Client: The target is a DUF2949 domain-containing protein from Cyanophyceae: MTIHSAQGGEIQMSPSKYSRLIHFLQEDLAISTASLAVALRHREQDPGPLAMILWQYGLITLEQLEQIYDWLETA

The starting nanobody, numbered sequentially along its chain, is: EVQLVESGGGLVQPGGSLTLSCAASGFTVSSNILAWYRQAPGKKRELVAGIGSIGMTEYMDSVKGRFTISRDNAKNSVYLQMNSLRAEDTAVYYCAALVFYSRGGLSGRFYWGQGTLVTVSS

Consultant: Every structure and effect on binding here comes from a prediction model, so treat each as a plausible estimate rather than a measurement.

Client: What happens with Gly105Tyr and Phe110Leu in the binder's CDR3?

Consultant: This candidate scores below the starting design. Originally, the backbone of Gly105 hydrogen-bonds to target Tyr69, and Phe110 rests against target Glu66. The candidate has no reliable pose, so I can't say what replaces those contacts or which mutation is responsible.

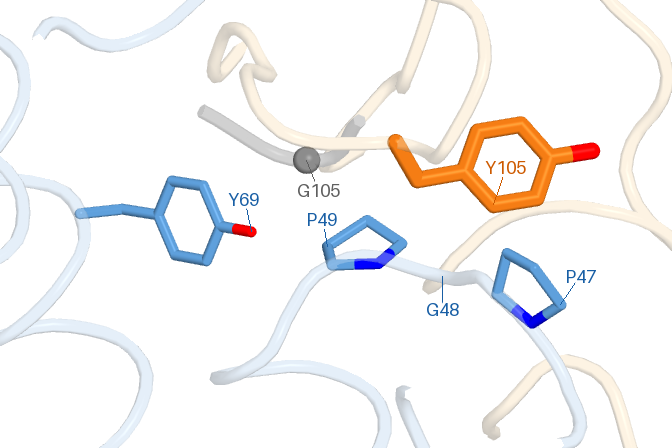
Gly105Tyr near target Pro47, Gly48, Pro49 and Tyr69, with the old residue gray, the new one orange and the target's residues blue. The close-ups each come from a single predicted structure, whose polar contacts are dashed; some don't hold up in repeat predictions, and the text doesn't count them.

Client: What about Leu106Ser, in the same loop?

Consultant: Computed binding is essentially unchanged, and the parent sequence stays. Leucine lies against target Gln12 and Met13, whereas serine only grazes target Pro49, Tyr69 and Leu72. That suggests the leucine's contacts contribute little.

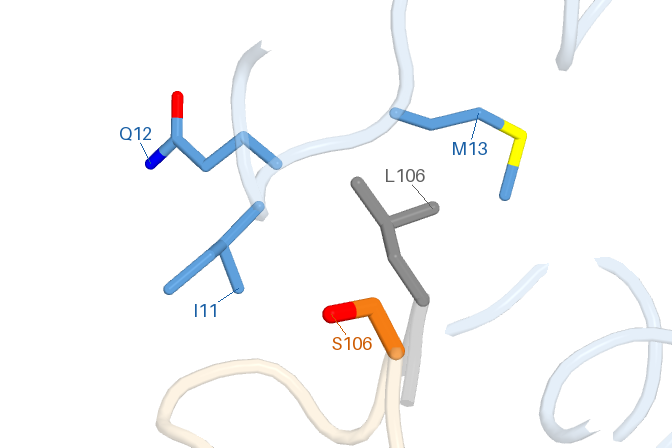
Leu106Ser beside target Ile11, Gln12 and Met13.

Client: And Ile33Tyr in CDR1?

Consultant: It is expected to hurt. Ile33 makes hydrophobic contact with Met52 and Trp55 on a target helix. Tyrosine's larger, rigid ring may not fit there, though the model can't place this candidate well enough to show it.

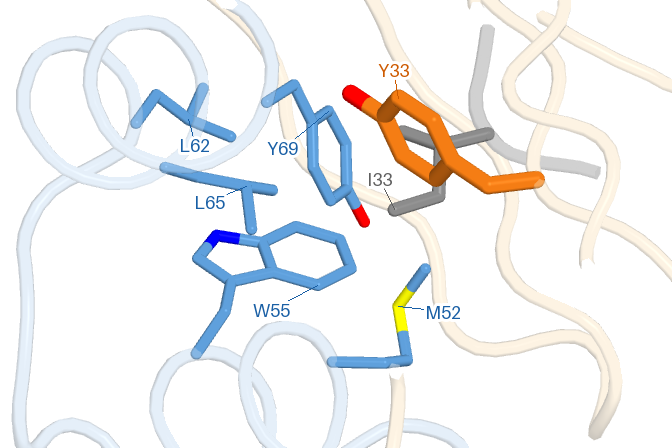
Ile33Tyr with target Met52, Trp55, Leu62, Leu65 and Tyr69.

Client: How does CDR3 respond to Ser102Lys with Ser107Val?

Consultant: Computed binding goes down. Ser102 sits against target Glu10, and Ser107 lightly brushes target Tyr69 and Glu73. A lysine near a glutamate could form a salt bridge, but no dependable pose emerges to support one. The contacts don't explain the loss, and both serines stay.

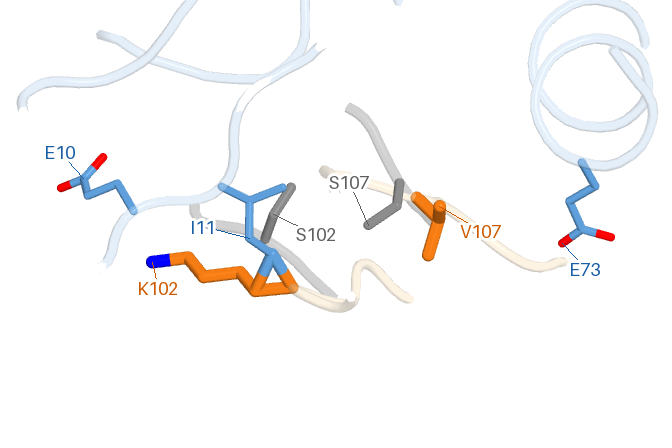
Ser102Lys and Ser107Val near target Glu10, Ile11 and Glu73.

Client: What does Gly50Thr do in CDR2?

Consultant: It scores below the parent sequence. Gly50 just reaches target Leu62, and with threonine the binder's placement becomes uncertain. Glycine has no side chain, so a branched replacement may need room that this spot lacks.

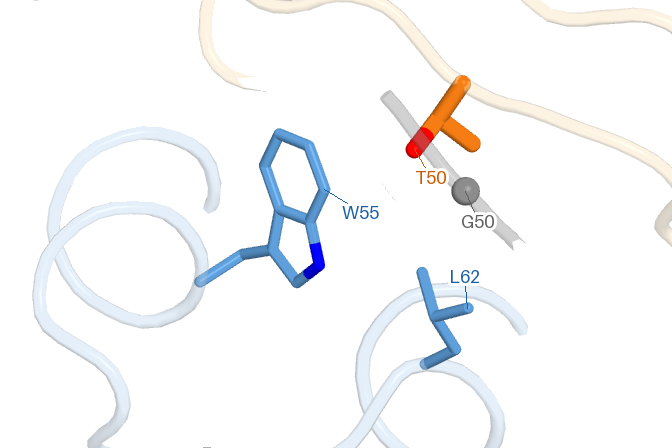
Gly50Thr beside target Trp55 and Leu62.

Client: Staying in CDR2, how about Glu58Ile?

Consultant: That mutation is expected to hurt. Glu58 hydrogen-bonds to target Trp55 and the backbone of target Leu62, while lying against Thr61 and Leu62. Isoleucine's side chain cannot make hydrogen bonds, which plausibly explains why the candidate finds no convincing pose.

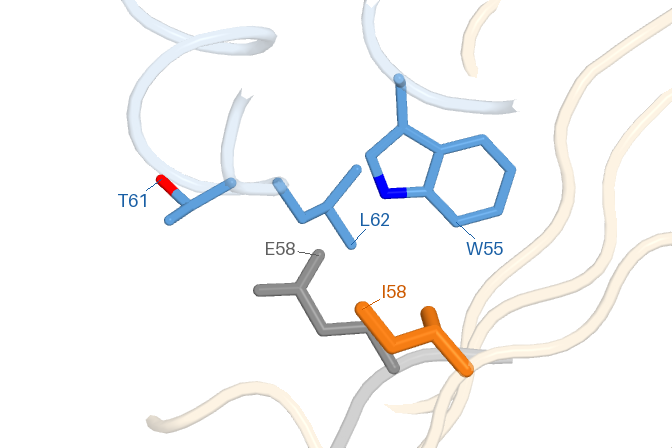
Glu58Ile with target Trp55, Thr61 and Leu62.

Client: Suppose Met56Asn in CDR2 is combined with Leu106Tyr in CDR3?

Consultant: Computed binding goes up, and this becomes the parent sequence. Asn56 stays against target Trp55, as methionine does. Tyr106 keeps leucine's contact with target Gln12 but trades Met13 for Glu10, Gly48 and Pro49. Its broad ring may help by spanning separate loop segments of the target, though this comparison can't divide the credit between the mutations.

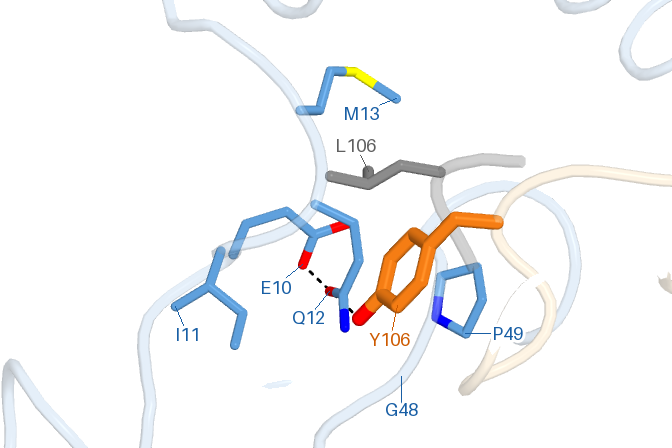
Leu106Tyr among target Glu10, Ile11, Gln12, Met13, Gly48 and Pro49.

Client: How does Phe110His in CDR3 compare?

Consultant: It scores below the new parent sequence. Phenylalanine leans on target Glu66, while the smaller, more polar histidine only skims target Glu66, Tyr69 and Glu73. The binder shifts, gaining a hydrogen bond from Ser53 to target Gln56 and contact between Phe100 and target Pro49. However, Gly105 loses its hydrogen bond to target Tyr69, and Ile33 and Leu47 lose their packing against target Leu62 and Glu63, respectively. Phe110 may therefore help seat the whole binder.

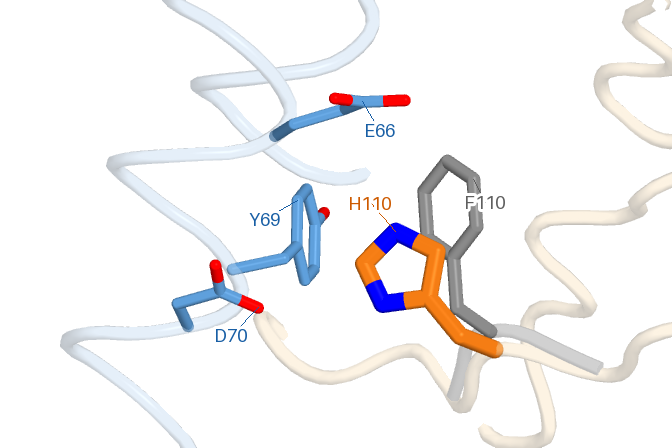
Phe110His near target Glu66, Tyr69 and Asp70, with the old binder laid onto the new pose.

Client: What about Ile54Ser in CDR2 with Tyr106Phe in CDR3?

Consultant: Computed binding goes down sharply. In the parent sequence, Ile54 meets target Gln56, and Tyr106 bridges the target loops around Glu10 and Pro49. The mutations remove a hydrophobic side chain and a ring hydroxyl. Either could matter, and there is no trustworthy pose to help tell them apart.

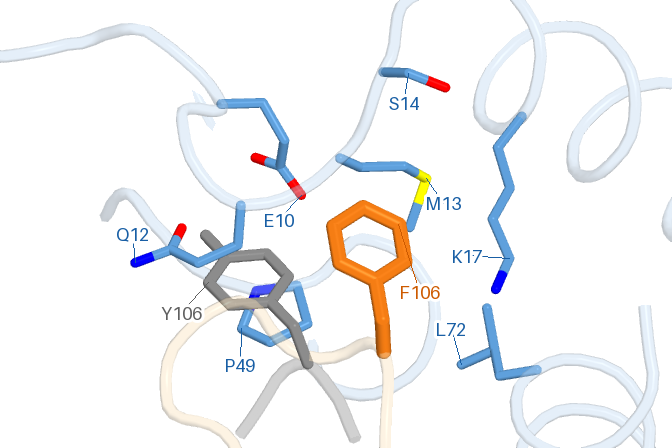
Tyr106Phe laid onto the earlier design's pose, near target Glu10, Gln12, Met13 and Pro49.

Client: And Gly52Met in the binder's CDR2?

Consultant: It scores far below the parent sequence. Gly52 makes only glancing contact with target Trp55, and the methionine candidate can't be placed with confidence. Perhaps the loop needs glycine's small size or backbone flexibility to settle beside that ring.

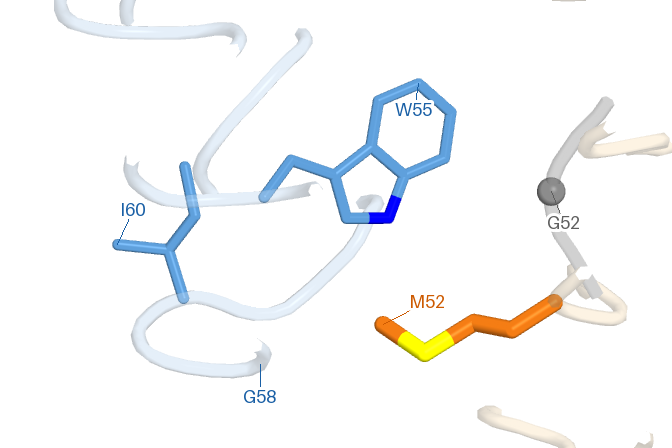
Binder Gly52Met near target Trp55, Gly58 and Ile60.

Client: What does Tyr106Thr do on its own?

Consultant: It is expected to hurt. Threonine contacts target Gly9 and Glu10 but gives up Gln12, Gly48 and Pro49. This isolates the CDR3 position and supports the idea that tyrosine's reach across the target loops is useful, so Tyr106 stays.

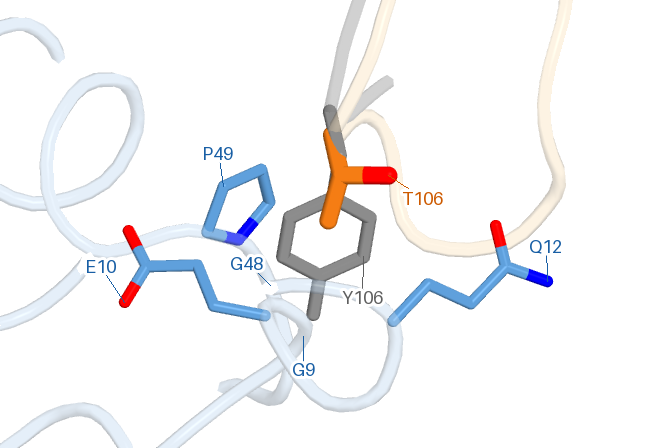
Tyr106Thr with target Gly9, Glu10, Gln12, Gly48 and Pro49.

Client: How about Ile51Arg in CDR2 with Tyr101Lys in CDR3?

Consultant: This candidate scores far above the parent sequence and replaces it. Tyr101 lies against target Glu73 and hydrogen-bonds to it, while the positively charged Lys101 keeps the packing and forms a salt bridge. Arg51, like isoleucine, hardly meets target Trp55. Elsewhere, Tyr106 gains contact with target Ile11, and Ile33 loses target Leu62. The charge pair is a plausible source of the gain, but Arg51 may also contribute.

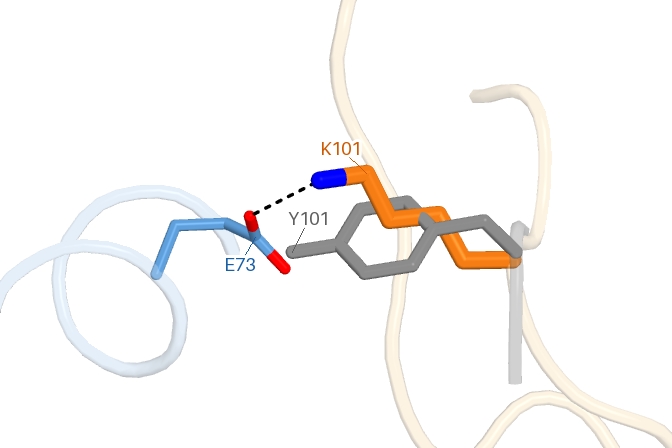
Tyr101Lys beside target Glu73.

Client: What happens with Gly52Arg in CDR2?

Consultant: Computed binding goes down a long way. Unlike glycine, which only grazes target Trp55, arginine presses against it and hydrogen-bonds to its backbone. But the binder moves, separating Asn56 from target Trp55 and Tyr106 from target Ile11. Together with the methionine result, this suggests that a long side chain here disturbs more than its own contacts repay.

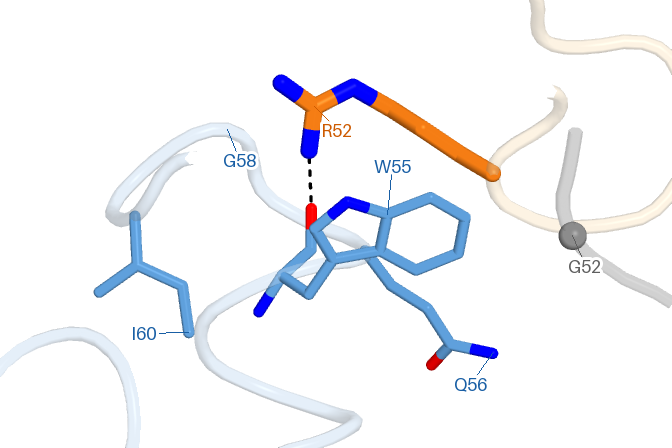
Gly52Arg near target Trp55, Gln56, Gly58 and Ile60.

Client: And Asn56Leu with Glu58Arg, both in CDR2?

Consultant: The pair is expected to hurt badly. Asn56 normally rests on target Trp55, and Glu58 hydrogen-bonds to that residue and the backbone of target Leu62. The candidate's pose is unresolved. Arginine reverses the charge and replaces a hydrogen-bond acceptor with a donor, which could break those bonds, although the leucine may share the blame.

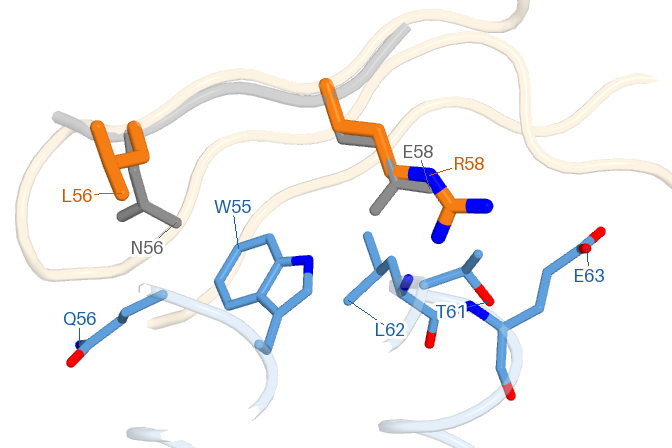
Asn56Leu and Glu58Arg laid onto the earlier design's pose, near target Trp55, Gln56, Thr61, Leu62 and Glu63.

Client: What about Lys101Tyr with Gly105Leu in CDR3?

Consultant: That scores far below the parent sequence. The salt bridge to target Glu73 disappears, and Tyr101 finds no stable partner. In a shifted pose, Leu105 exchanges glycine's hydrogen bond to target Tyr69 for packing against target Tyr18, Arg43 and Leu50, plus a backbone hydrogen bond with Leu50. Binder Arg103 picks up target Arg43 and Pro47, Phe100 trades target Tyr69 for Pro49, and Tyr106 loses target Glu10 and Ile11. The new contacts apparently don't make up for the old ones, but neither mutation can be singled out.

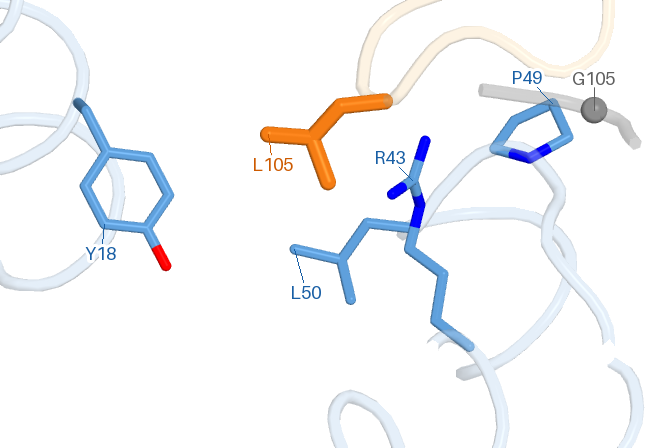
Gly105Leu near target Tyr18, Arg43, Pro49 and Leu50, with the old binder laid onto the new pose.

Client: How does Ile33Val in CDR1 fare?

Consultant: It is expected to help, and it joins the parent sequence. Valine keeps the contacts with target Met52 and Trp55 despite being one carbon smaller. Asn56 gains contact with target Gln56, while framework Tyr37 loses its hydrogen bond to target Glu66. Given the tyrosine result, a compact hydrophobic residue may simply fit this helix more comfortably.

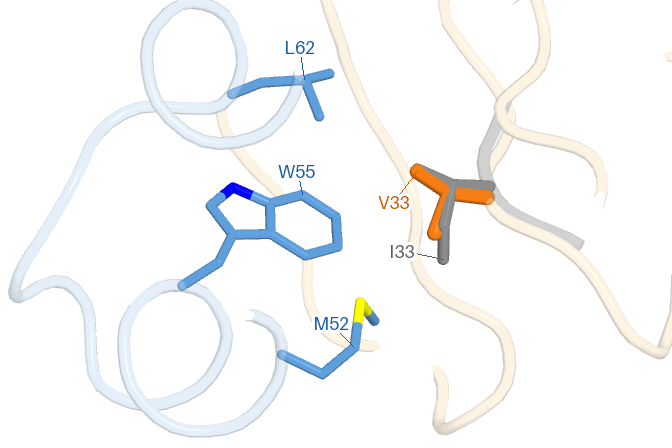
Ile33Val with target Met52, Trp55 and Leu62.

Client: And Glu58Thr in CDR2?

Consultant: Computed binding goes down steeply, so glutamate stays. Threonine only brushes target Trp55, losing the hydrogen bonds to it and the Leu62 backbone, along with the contact with target Thr61. Although polar, it is probably too short to stand in for glutamate.

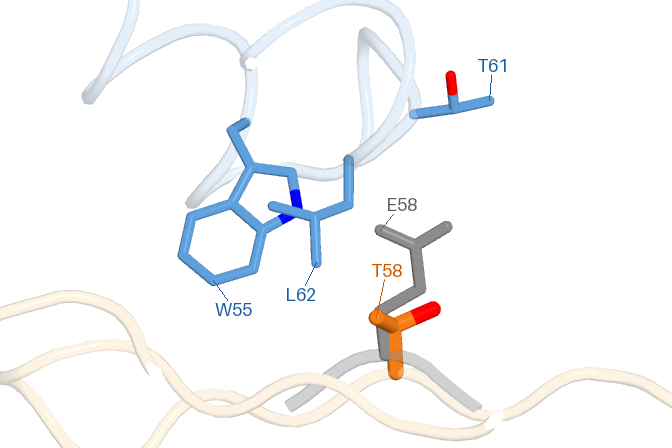
Glu58Thr beside target Trp55, Thr61 and Leu62.

Client: Which candidate ranks highest overall?

Consultant: The one carrying Ile33Val, Ile51Arg, Met56Asn, Tyr101Lys and Leu106Tyr. It scores far above the starting design, and its interface is confidently predicted. Its sequence is: EVQLVESGGGLVQPGGSLTLSCAASGFTVSSNVLAWYRQAPGKKRELVAGRGSIGNTEYMDSVKGRFTISRDNAKNSVYLQMNSLRAEDTAVYYCAALVFKSRGGYSGRFYWGQGTLVTVSS

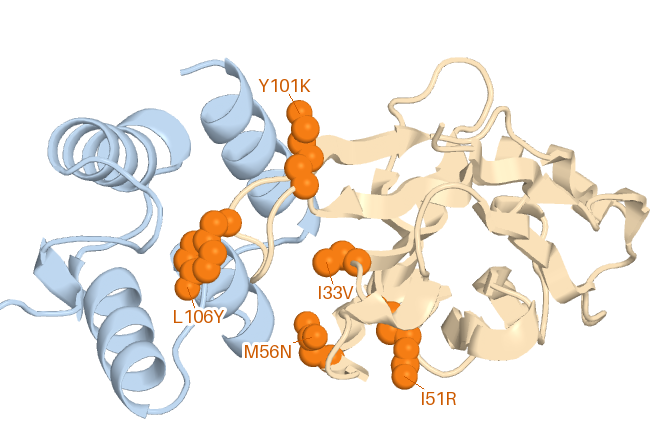
The whole final complex, with the target pale blue, the binder pale orange and the side chains that differ from the start shown as orange spheres.

Client: So what does this target want from a binder?

Consultant: Around target Met52, Trp55 and Gln56, the predictions favor a compact hydrophobic Val33, with Ile54 and Asn56 alongside. They favor glutamate at binder position 58, where it hydrogen-bonds to target Trp55 and the Leu62 backbone. Framework Leu47 covers target Leu62 and Glu63.

In CDR3, the favored design lays hydrophobic Leu98 and Phe100 against target Tyr69, and Phe110 against target Glu66. It pairs a positive Lys101 with target Glu73, keeps the backbone hydrogen bond from Gly105 to target Tyr69, and uses the ring of Tyr106 to span the target loops at Glu10 and Pro49.

The predictions argue against added bulk at binder positions 33, 50 and 52, replacing Glu58, threonine at 106 and histidine at 110. Large residues at 105 also look unfavorable, though that evidence comes only from paired mutations.